The target is a cysteine-rich VLP domain-containing protein from Eubacteriales, possibly just one domain of it.

Target sequence: MDIRCKRCLLREMANEDMYHRIQRTIDAIPPKLRCSKVEYDARLALCKECEKLIGGMCRVCGCFVEVRAAKKSEHCPGIPRRWDGL

Starting nanobody, numbered sequentially rather than by an antibody scheme: DVQLQASGGGSVQAGGSLRLSCVASQNISRFTVAGWYRQVPGSQRERVALIYKESAAYAGSVEGRFTISRDNAKNSIYLQMNNLKPEDSAVYYCRAYRRGSYWGQGTQVTVSS

Computed backbone of the complex, before any changes:
Amino acid sequence: MDIRCKRCLLREMANEDMYHRIQRTIDAIPPKLRCSKVEYDARLALCKECEKLIGGMCRVCGCFVEVRAAKKSEHCPGIPRRWDGL
Amino acid sequence: DVQLQASGGGSVQAGGSLRLSCVASQNISRFTVAGWYRQVPGSQRERVALIYKESAAYAGSVEGRFTISRDNAKNSIYLQMNNLKPEDSAVYYCRAYRRGSYWGQGTQVTVSS
């Protein structure tokens, strides 16, 4: 119900159903198109420094950062970008 | 305001080595992520290396030849470049993140055959 946790990732919130949905989505990304663990963790660390991150979602794109950051070719949707596509 | 000063560029023959340095005006341990980028005229900057905590990631074209590191005591980020190739010729920039991102000025690397 209340997803207004500022600068929180979904994994840090008590929302097991949404977290499992997100994990299934990430697992469906072909391995060749997924970020390495190092790149993924770096992207998420940068998102956690961003004021646009609320309830696991970026306010710019309306997407869960844990999903977007897992895709190798994606970039931060903000201006300026906090992280770039690979 | 954070200032980054990159140095260590120069001319070298293929197969040679160079070590780039990037000195920060503030304590580098406070940066979340740091990296090295390069740019040839007419192209966008490409990231060649990134460091986060104790782990590093590299562009495929430089993996096994380049090593990024940080030294908190010297407030510096390094790029050790070995087995250099003419394709590695570019202006190299360091970048660091702390509530925004900061760029160093470029340092030219020229690798001749």

All the structures here, and all the changes in binding, are a model's predictions rather than measurements.

The first mutant changes the binder's T to P at position 32, in CDR1, and it is predicted to be helpful. Threonine rests against the target's A45, L46 and E49 and hydrogen-bonds to E49, whereas proline only grazes them. The gains appear in the binder's CDR3: R98 forms a salt bridge with E49, and R99 meets E49 and makes a backbone hydrogen bond to the target's R82. Proline restricts the backbone, which may favor this arrangement. This mutant becomes the working design.

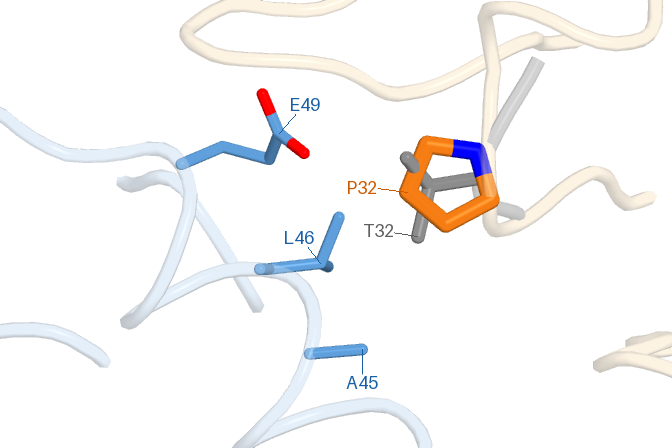
T to P at position 32 beside target A45, L46 and E49, with the old side chain gray, the new one orange and the target's residues blue. In every panel, a dashed line is a polar contact in that particular model; the text follows the consensus of the predictions, so the two can differ.

Next comes L to I at position 50, in CDR2. The modelled interaction gets much weaker. Leucine only brushes the target's E39 and A42, and isoleucine sits more firmly on A42, but the binder loses R98's salt bridge and R99's bond to R82. Branching nearer the backbone may shift how the whole nanobody sits. Leucine stays.

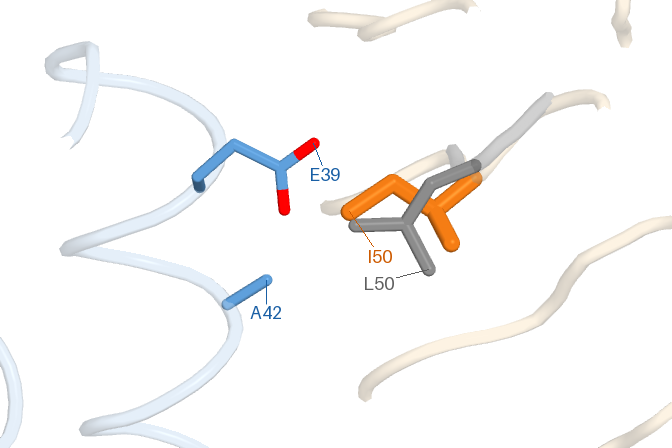
L to I at position 50, with target E39 and A42.

With P to V at position 32, the mutant comes out behind in the prediction. Valine makes fuller contact with the target's A45 and E49, and the binder's L50 and A57 settle against A42 and V38. However, R98 loses its salt bridge to E49, and R99 loses its hold on that residue. The added packing apparently does not make up for this, so proline remains.

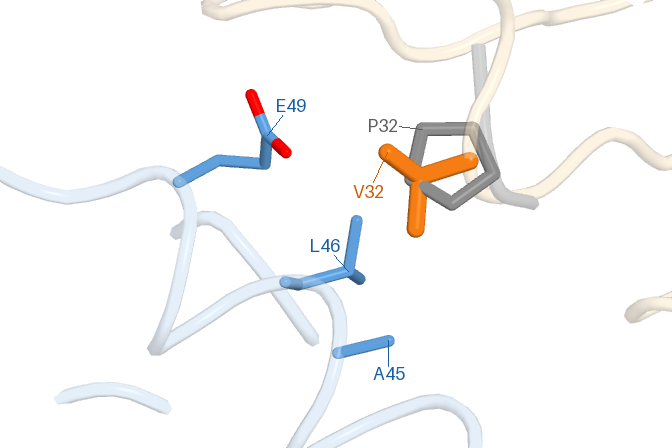
P to V at position 32, with target A45, L46 and E49.

Two CDR3 substitutions come together, R to M at position 95 and R to L at position 98, and the pair is predicted to be very harmful. The arginines form salt bridges with the target's D84 and E49, respectively, which uncharged side chains cannot do. The model finds no reliable placement for this mutant, and we cannot divide the blame. Both arginines are kept.

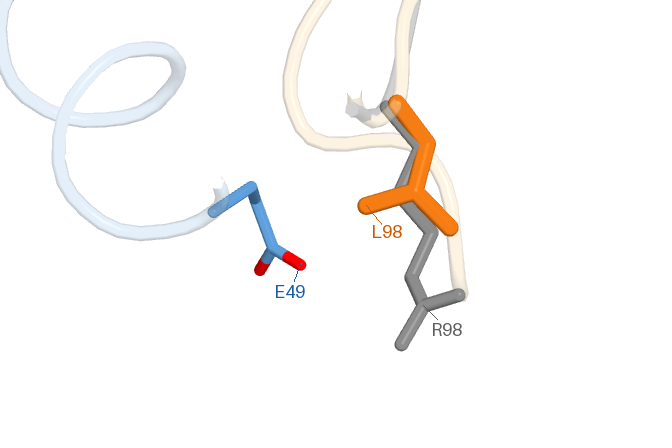
R to L at position 98 near target E49, with the mutant laid onto the earlier design's pose.

Changing L to R at position 50 puts the mutant far behind in the prediction. The target's nearby E39 might seem a partner for arginine, but the binder's framework residue R47 already pairs with it. A long, charged side chain may also fit poorly beside the target's small, nonpolar A42. With the pose uncertain, these are only possibilities. The working design is unchanged.

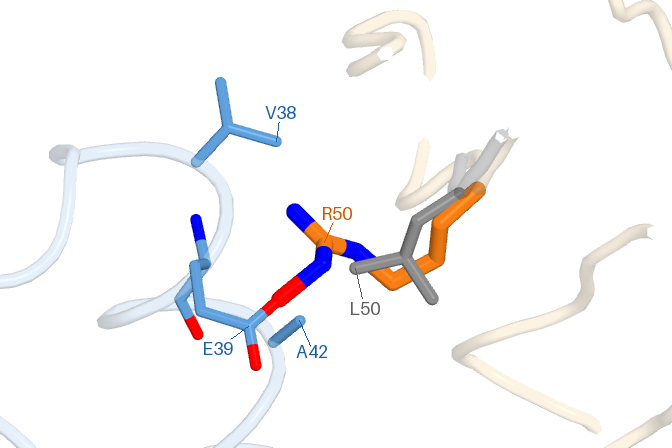
L to R at position 50, with target V38, E39 and A42.

Now take R to Y at position 98. The modelled interaction weakens sharply. Arginine lies along the target's E49 and pairs with its charge, while tyrosine finds no lasting contact with the target. A neutral aromatic ring seems a poor replacement for a flexible, positive side chain here, and R98 stays.

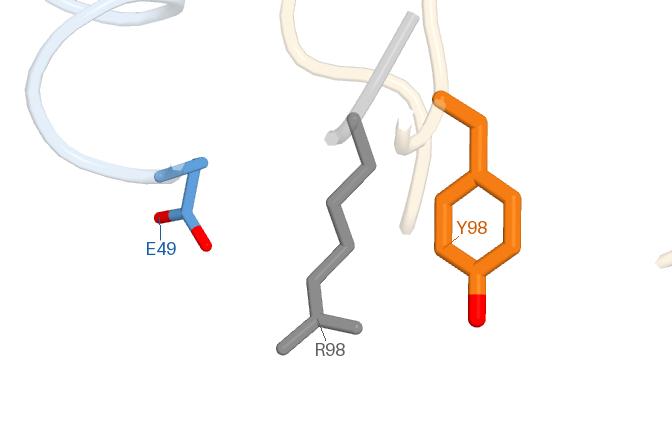
R to Y at position 98, with target E49.

The next mutant combines Y to H at position 52, in CDR2, with Y to E at position 97, in CDR3. It comes out ahead in the prediction. Histidine keeps tyrosine's contacts with the target's D41 and A42 but gives up A45, which the binder's P32 now rests against. Glutamate still lies against the target's L46, presumably through its carbon stem. Elsewhere in the binder, L50 closes onto A42 and R99 gains a salt bridge with E49, although R95's bridge to D84 and R99's bond to R82 disappear. Neither substitution can take the credit alone, and both enter the working design.

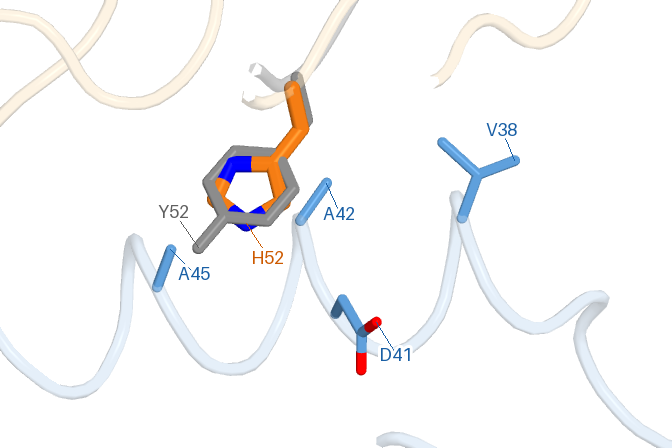
Y to H at position 52, with target V38, D41, A42 and A45.

Substituting V to P at position 33, in CDR1, is predicted to be strongly harmful. Proline touches the target's A42 and L46 just as valine does, and the binder's L50 gains contact with E39. Yet R99 loses its packing, hydrogen bond and salt bridge with E49. A second consecutive proline may distort the backbone enough to disturb CDR3. Valine is retained.

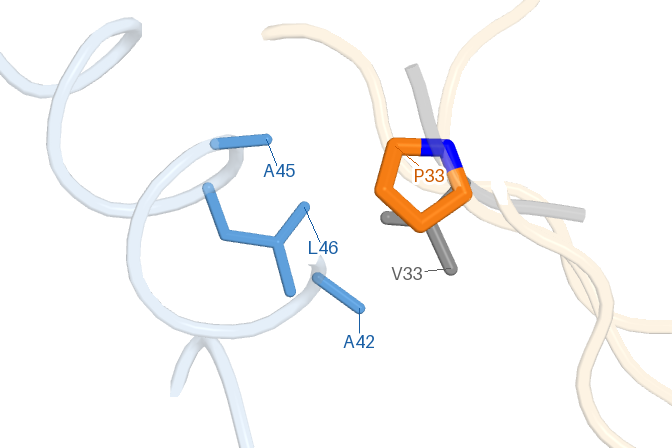
V to P at position 33, with target A42, A45 and L46.

With P to S at position 32 and S to Q at position 55, in CDR2, the modelled interaction becomes far weaker. Serine touches the target's E49 instead of A45, while glutamine keeps the contact with V38. CDR3 changes partners: R95 and E97 bond to the target's R82, and E97 meets E49, but R98 leaves E49 and R99 loses its hydrogen bond to that residue's backbone. Losing proline's rigidity could explain this, though glutamine may contribute. Neither is carried forward.

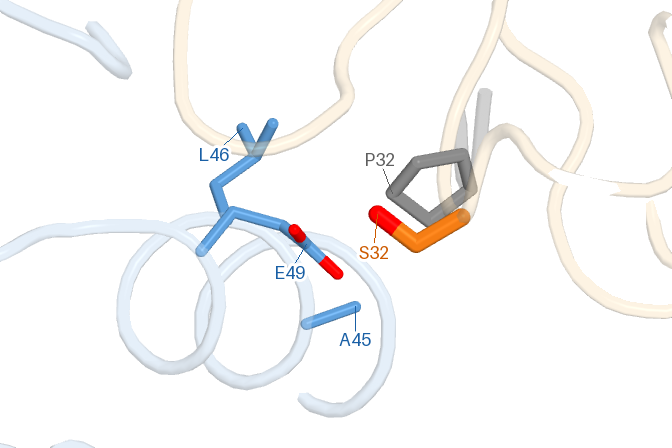
P to S at position 32, with target A45, L46 and E49.

P to L at position 32 falls behind the working design in the prediction. Leucine spreads across the target's A45, L46 and E49, where proline meets only A45. The binder's A57 also reaches V38, and R95 regains its bridge to D84. Against that, R99 loses its hydrogen bond to the E49 backbone. More contact again brings no predicted benefit, and we keep proline.

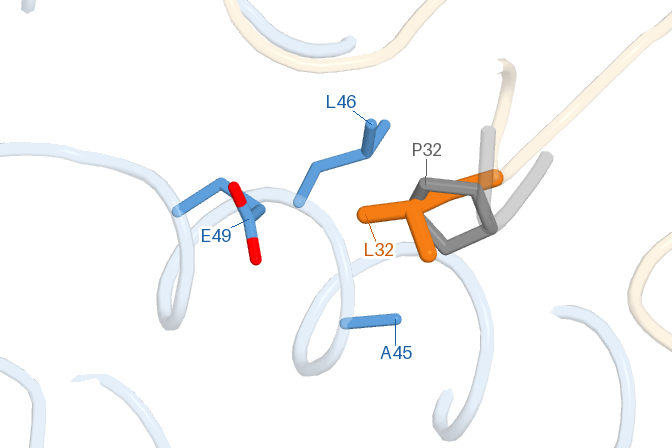
P to L at position 32, with target A45, L46 and E49.

For H to F at position 52, the predicted effect is harmful. Phenylalanine keeps the contacts with the target's D41 and A42 and extends to A45, while the binder's P32 loses A45. This resembles the earlier arrangement with tyrosine, suggesting that a larger ring competes with P32 for the same spot. Histidine stays.

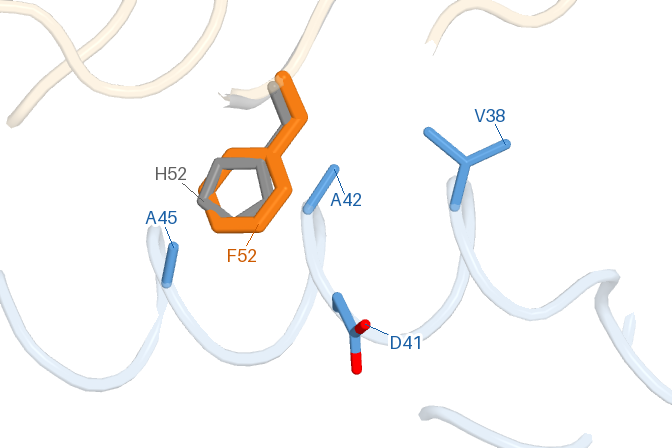
H to F at position 52, with target V38, D41, A42 and A45.

Pairing H to E at position 52 with R to K at position 98 makes the modelled interaction much weaker. No dependable pose emerges, so we can only reason from the old contacts. Glutamate would put a negative charge next to the target's D41, and lysine keeps its positive charge but has less reach toward E49. This mutant alone cannot separate the two effects, and it is set aside.

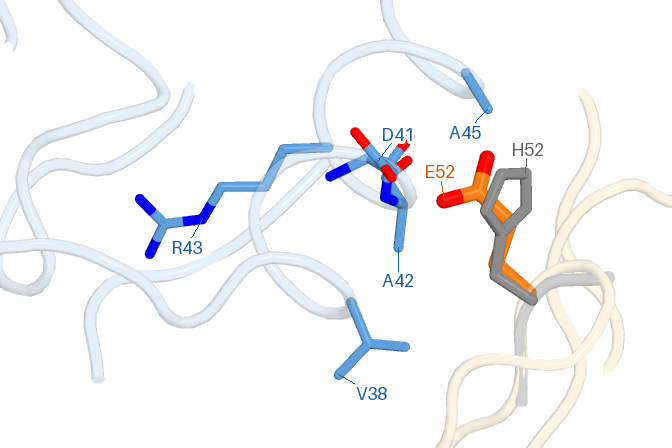
H to E at position 52 near target V38, D41, A42, R43 and A45, with the mutant laid onto the earlier design's pose.

R to K at position 99, in CDR3, is predicted to be harmless, with no clear gain either. Lysine still lies against the target's E49 and, like arginine, sits near the like-charged R7. It gives up the salt bridge and hydrogen bond to E49 but makes a backbone hydrogen bond to the target's R82, which may compensate. The working design keeps arginine.

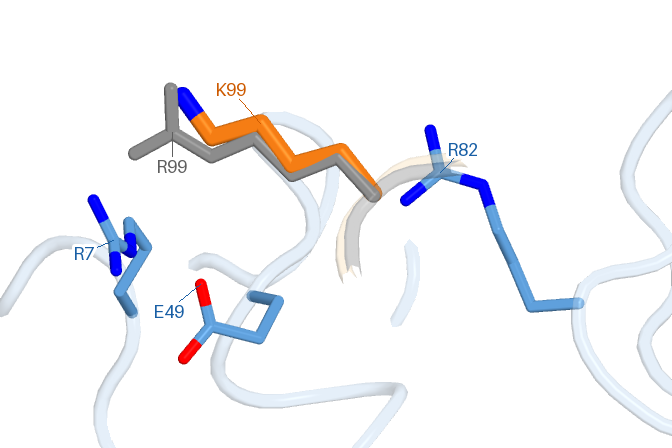
R to K at position 99, with target R7, E49 and R82.

R to K at position 98, this time alone, comes out about level in the prediction. Lysine stays against the target's E49, although neither it nor R99 now forms a salt bridge there, and the binder's A57 gains contact with E39. A positive side chain near E49 may therefore matter more than an exact bridge. This also points to glutamate at position 52 as the likelier problem in the earlier pair. R98 remains.

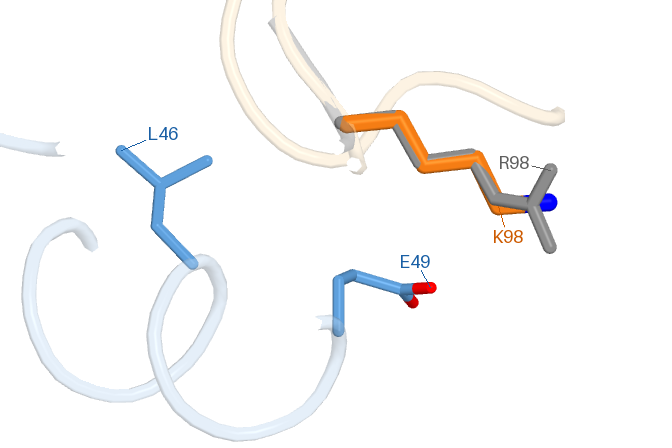
R to K at position 98, with target L46 and E49.

Together, S to I at position 55 and E to W at position 97 are predicted to do considerable harm. Serine lies against the target's V38 and glutamate against L46. Larger hydrophobic side chains might seem suited to those partners, but the model can no longer place the binder with confidence. Crowding at either site is possible, and both substitutions are dropped.

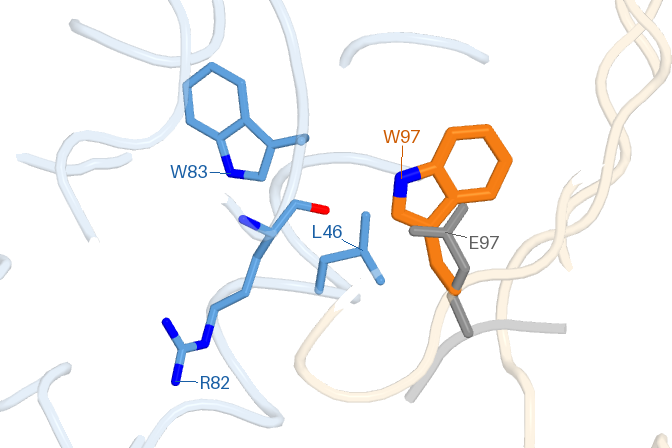
E to W at position 97, with target L46, R82 and W83.

With P to F at position 32, the modelled interaction gets weaker. Phenylalanine keeps the target's A45 and adds E49, while the binder's A57 reaches V38 and R99 regains its backbone bond to R82. No contact is evidently lost, so the contacts do not explain the result. It does fit the idea that proline's value lies in its backbone shape, and proline stays.

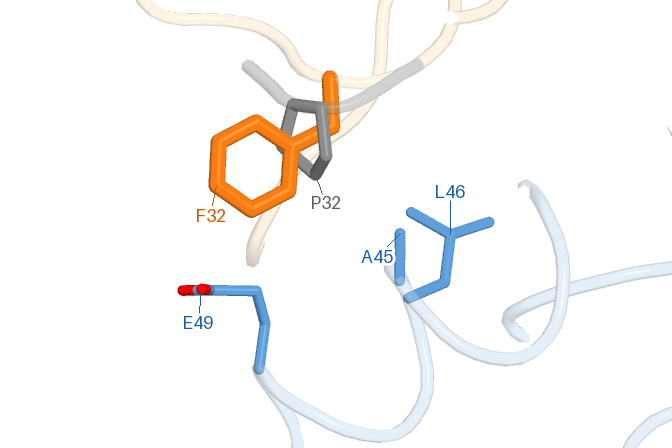
P to F at position 32, with target A45, L46 and E49.

A to Y at position 56, in CDR2, comes out behind in the prediction. Despite its size, tyrosine only skims the target's V38, as alanine does. Farther away, the binder's R99 loses its hydrogen bond to the E49 backbone, for no obvious reason. Alanine is kept.

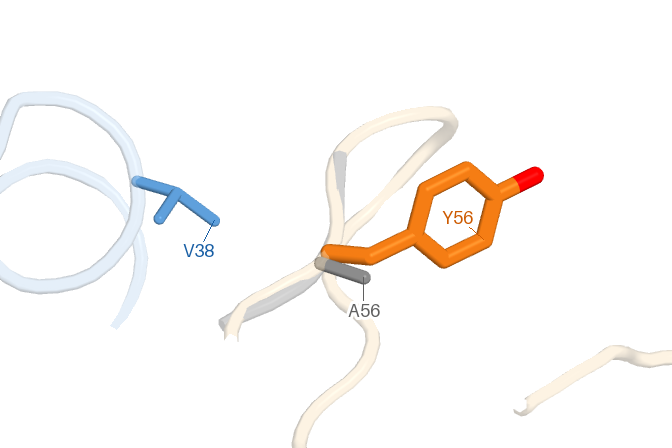
A to Y at position 56, with target V38.

L to I at position 50 returns alongside S to G at position 55, and the mutant lands well behind in the prediction. Isoleucine loosens the contact with the target's A42, and glycine hardly reaches V38. The binder's H52 and A57 gain contacts with V38, but P32 slips from A45 to E49 and R99 loses its salt bridge. Isoleucine was already predicted to be harmful in an earlier design, so it is a plausible cause, while glycine's share is unknown. Neither is kept.

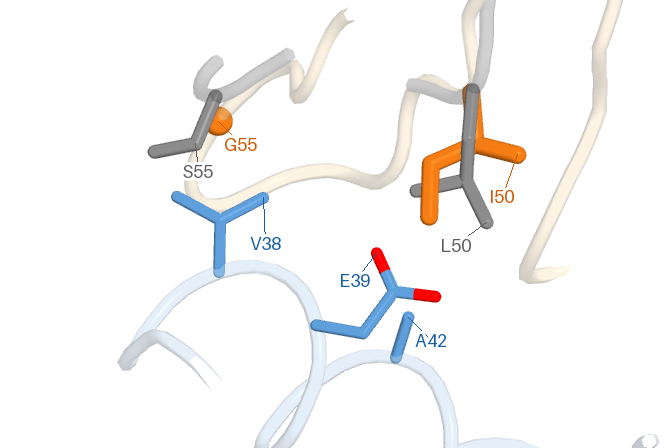
L to I at position 50 and S to G at position 55, with target V38, E39 and A42.

The best design overall carries T to P at position 32, Y to H at position 52 and Y to E at position 97. It comes out far ahead of the starting nanobody in the prediction, with a moderately confident modelled interface.

Final sequence: DVQLQASGGGSVQAGGSLRLSCVASQNISRFPVAGWYRQVPGSQRERVALIHKESAAYAGSVEGRFTISRDNAKNSIYLQMNNLKPEDSAVYYCRAERRGSYWGQGTQVTVSS

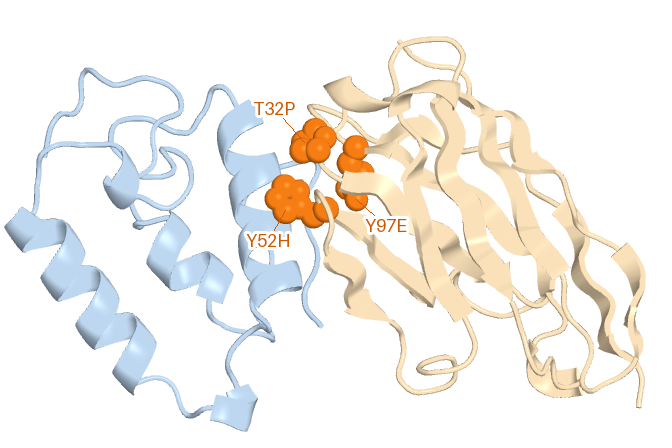
The whole final complex, with the target pale blue, the binder pale orange and the side chains that differ from the start as orange spheres.

So what does this target want from a binder? The predictions favor a close fit along its helical surface from V38 to E49, with positive charge at both ends. The binder's R47 pairs with the target's E39, though it was never varied. Binder positions 98 and 99 meet E49, and either tolerates lysine when changed alone.

Between those ends, the predictions favor proline at binder position 32 against the target's A45, valine at 33 against A42 and L46, leucine at 50 against A42, and histidine at 52 against D41 and A42. Serine at 55 and glutamate at 97 cover V38 and L46, although neither was tested in isolation.

They disfavor removing the charge at 98, proline at 33, isoleucine or arginine at 50, phenylalanine and probably an acid at 52, and a large ring at 56. Above all, extra packing is no guarantee of stronger predicted binding, especially when it replaces proline at 32 or draws CDR3 away from the target's E49.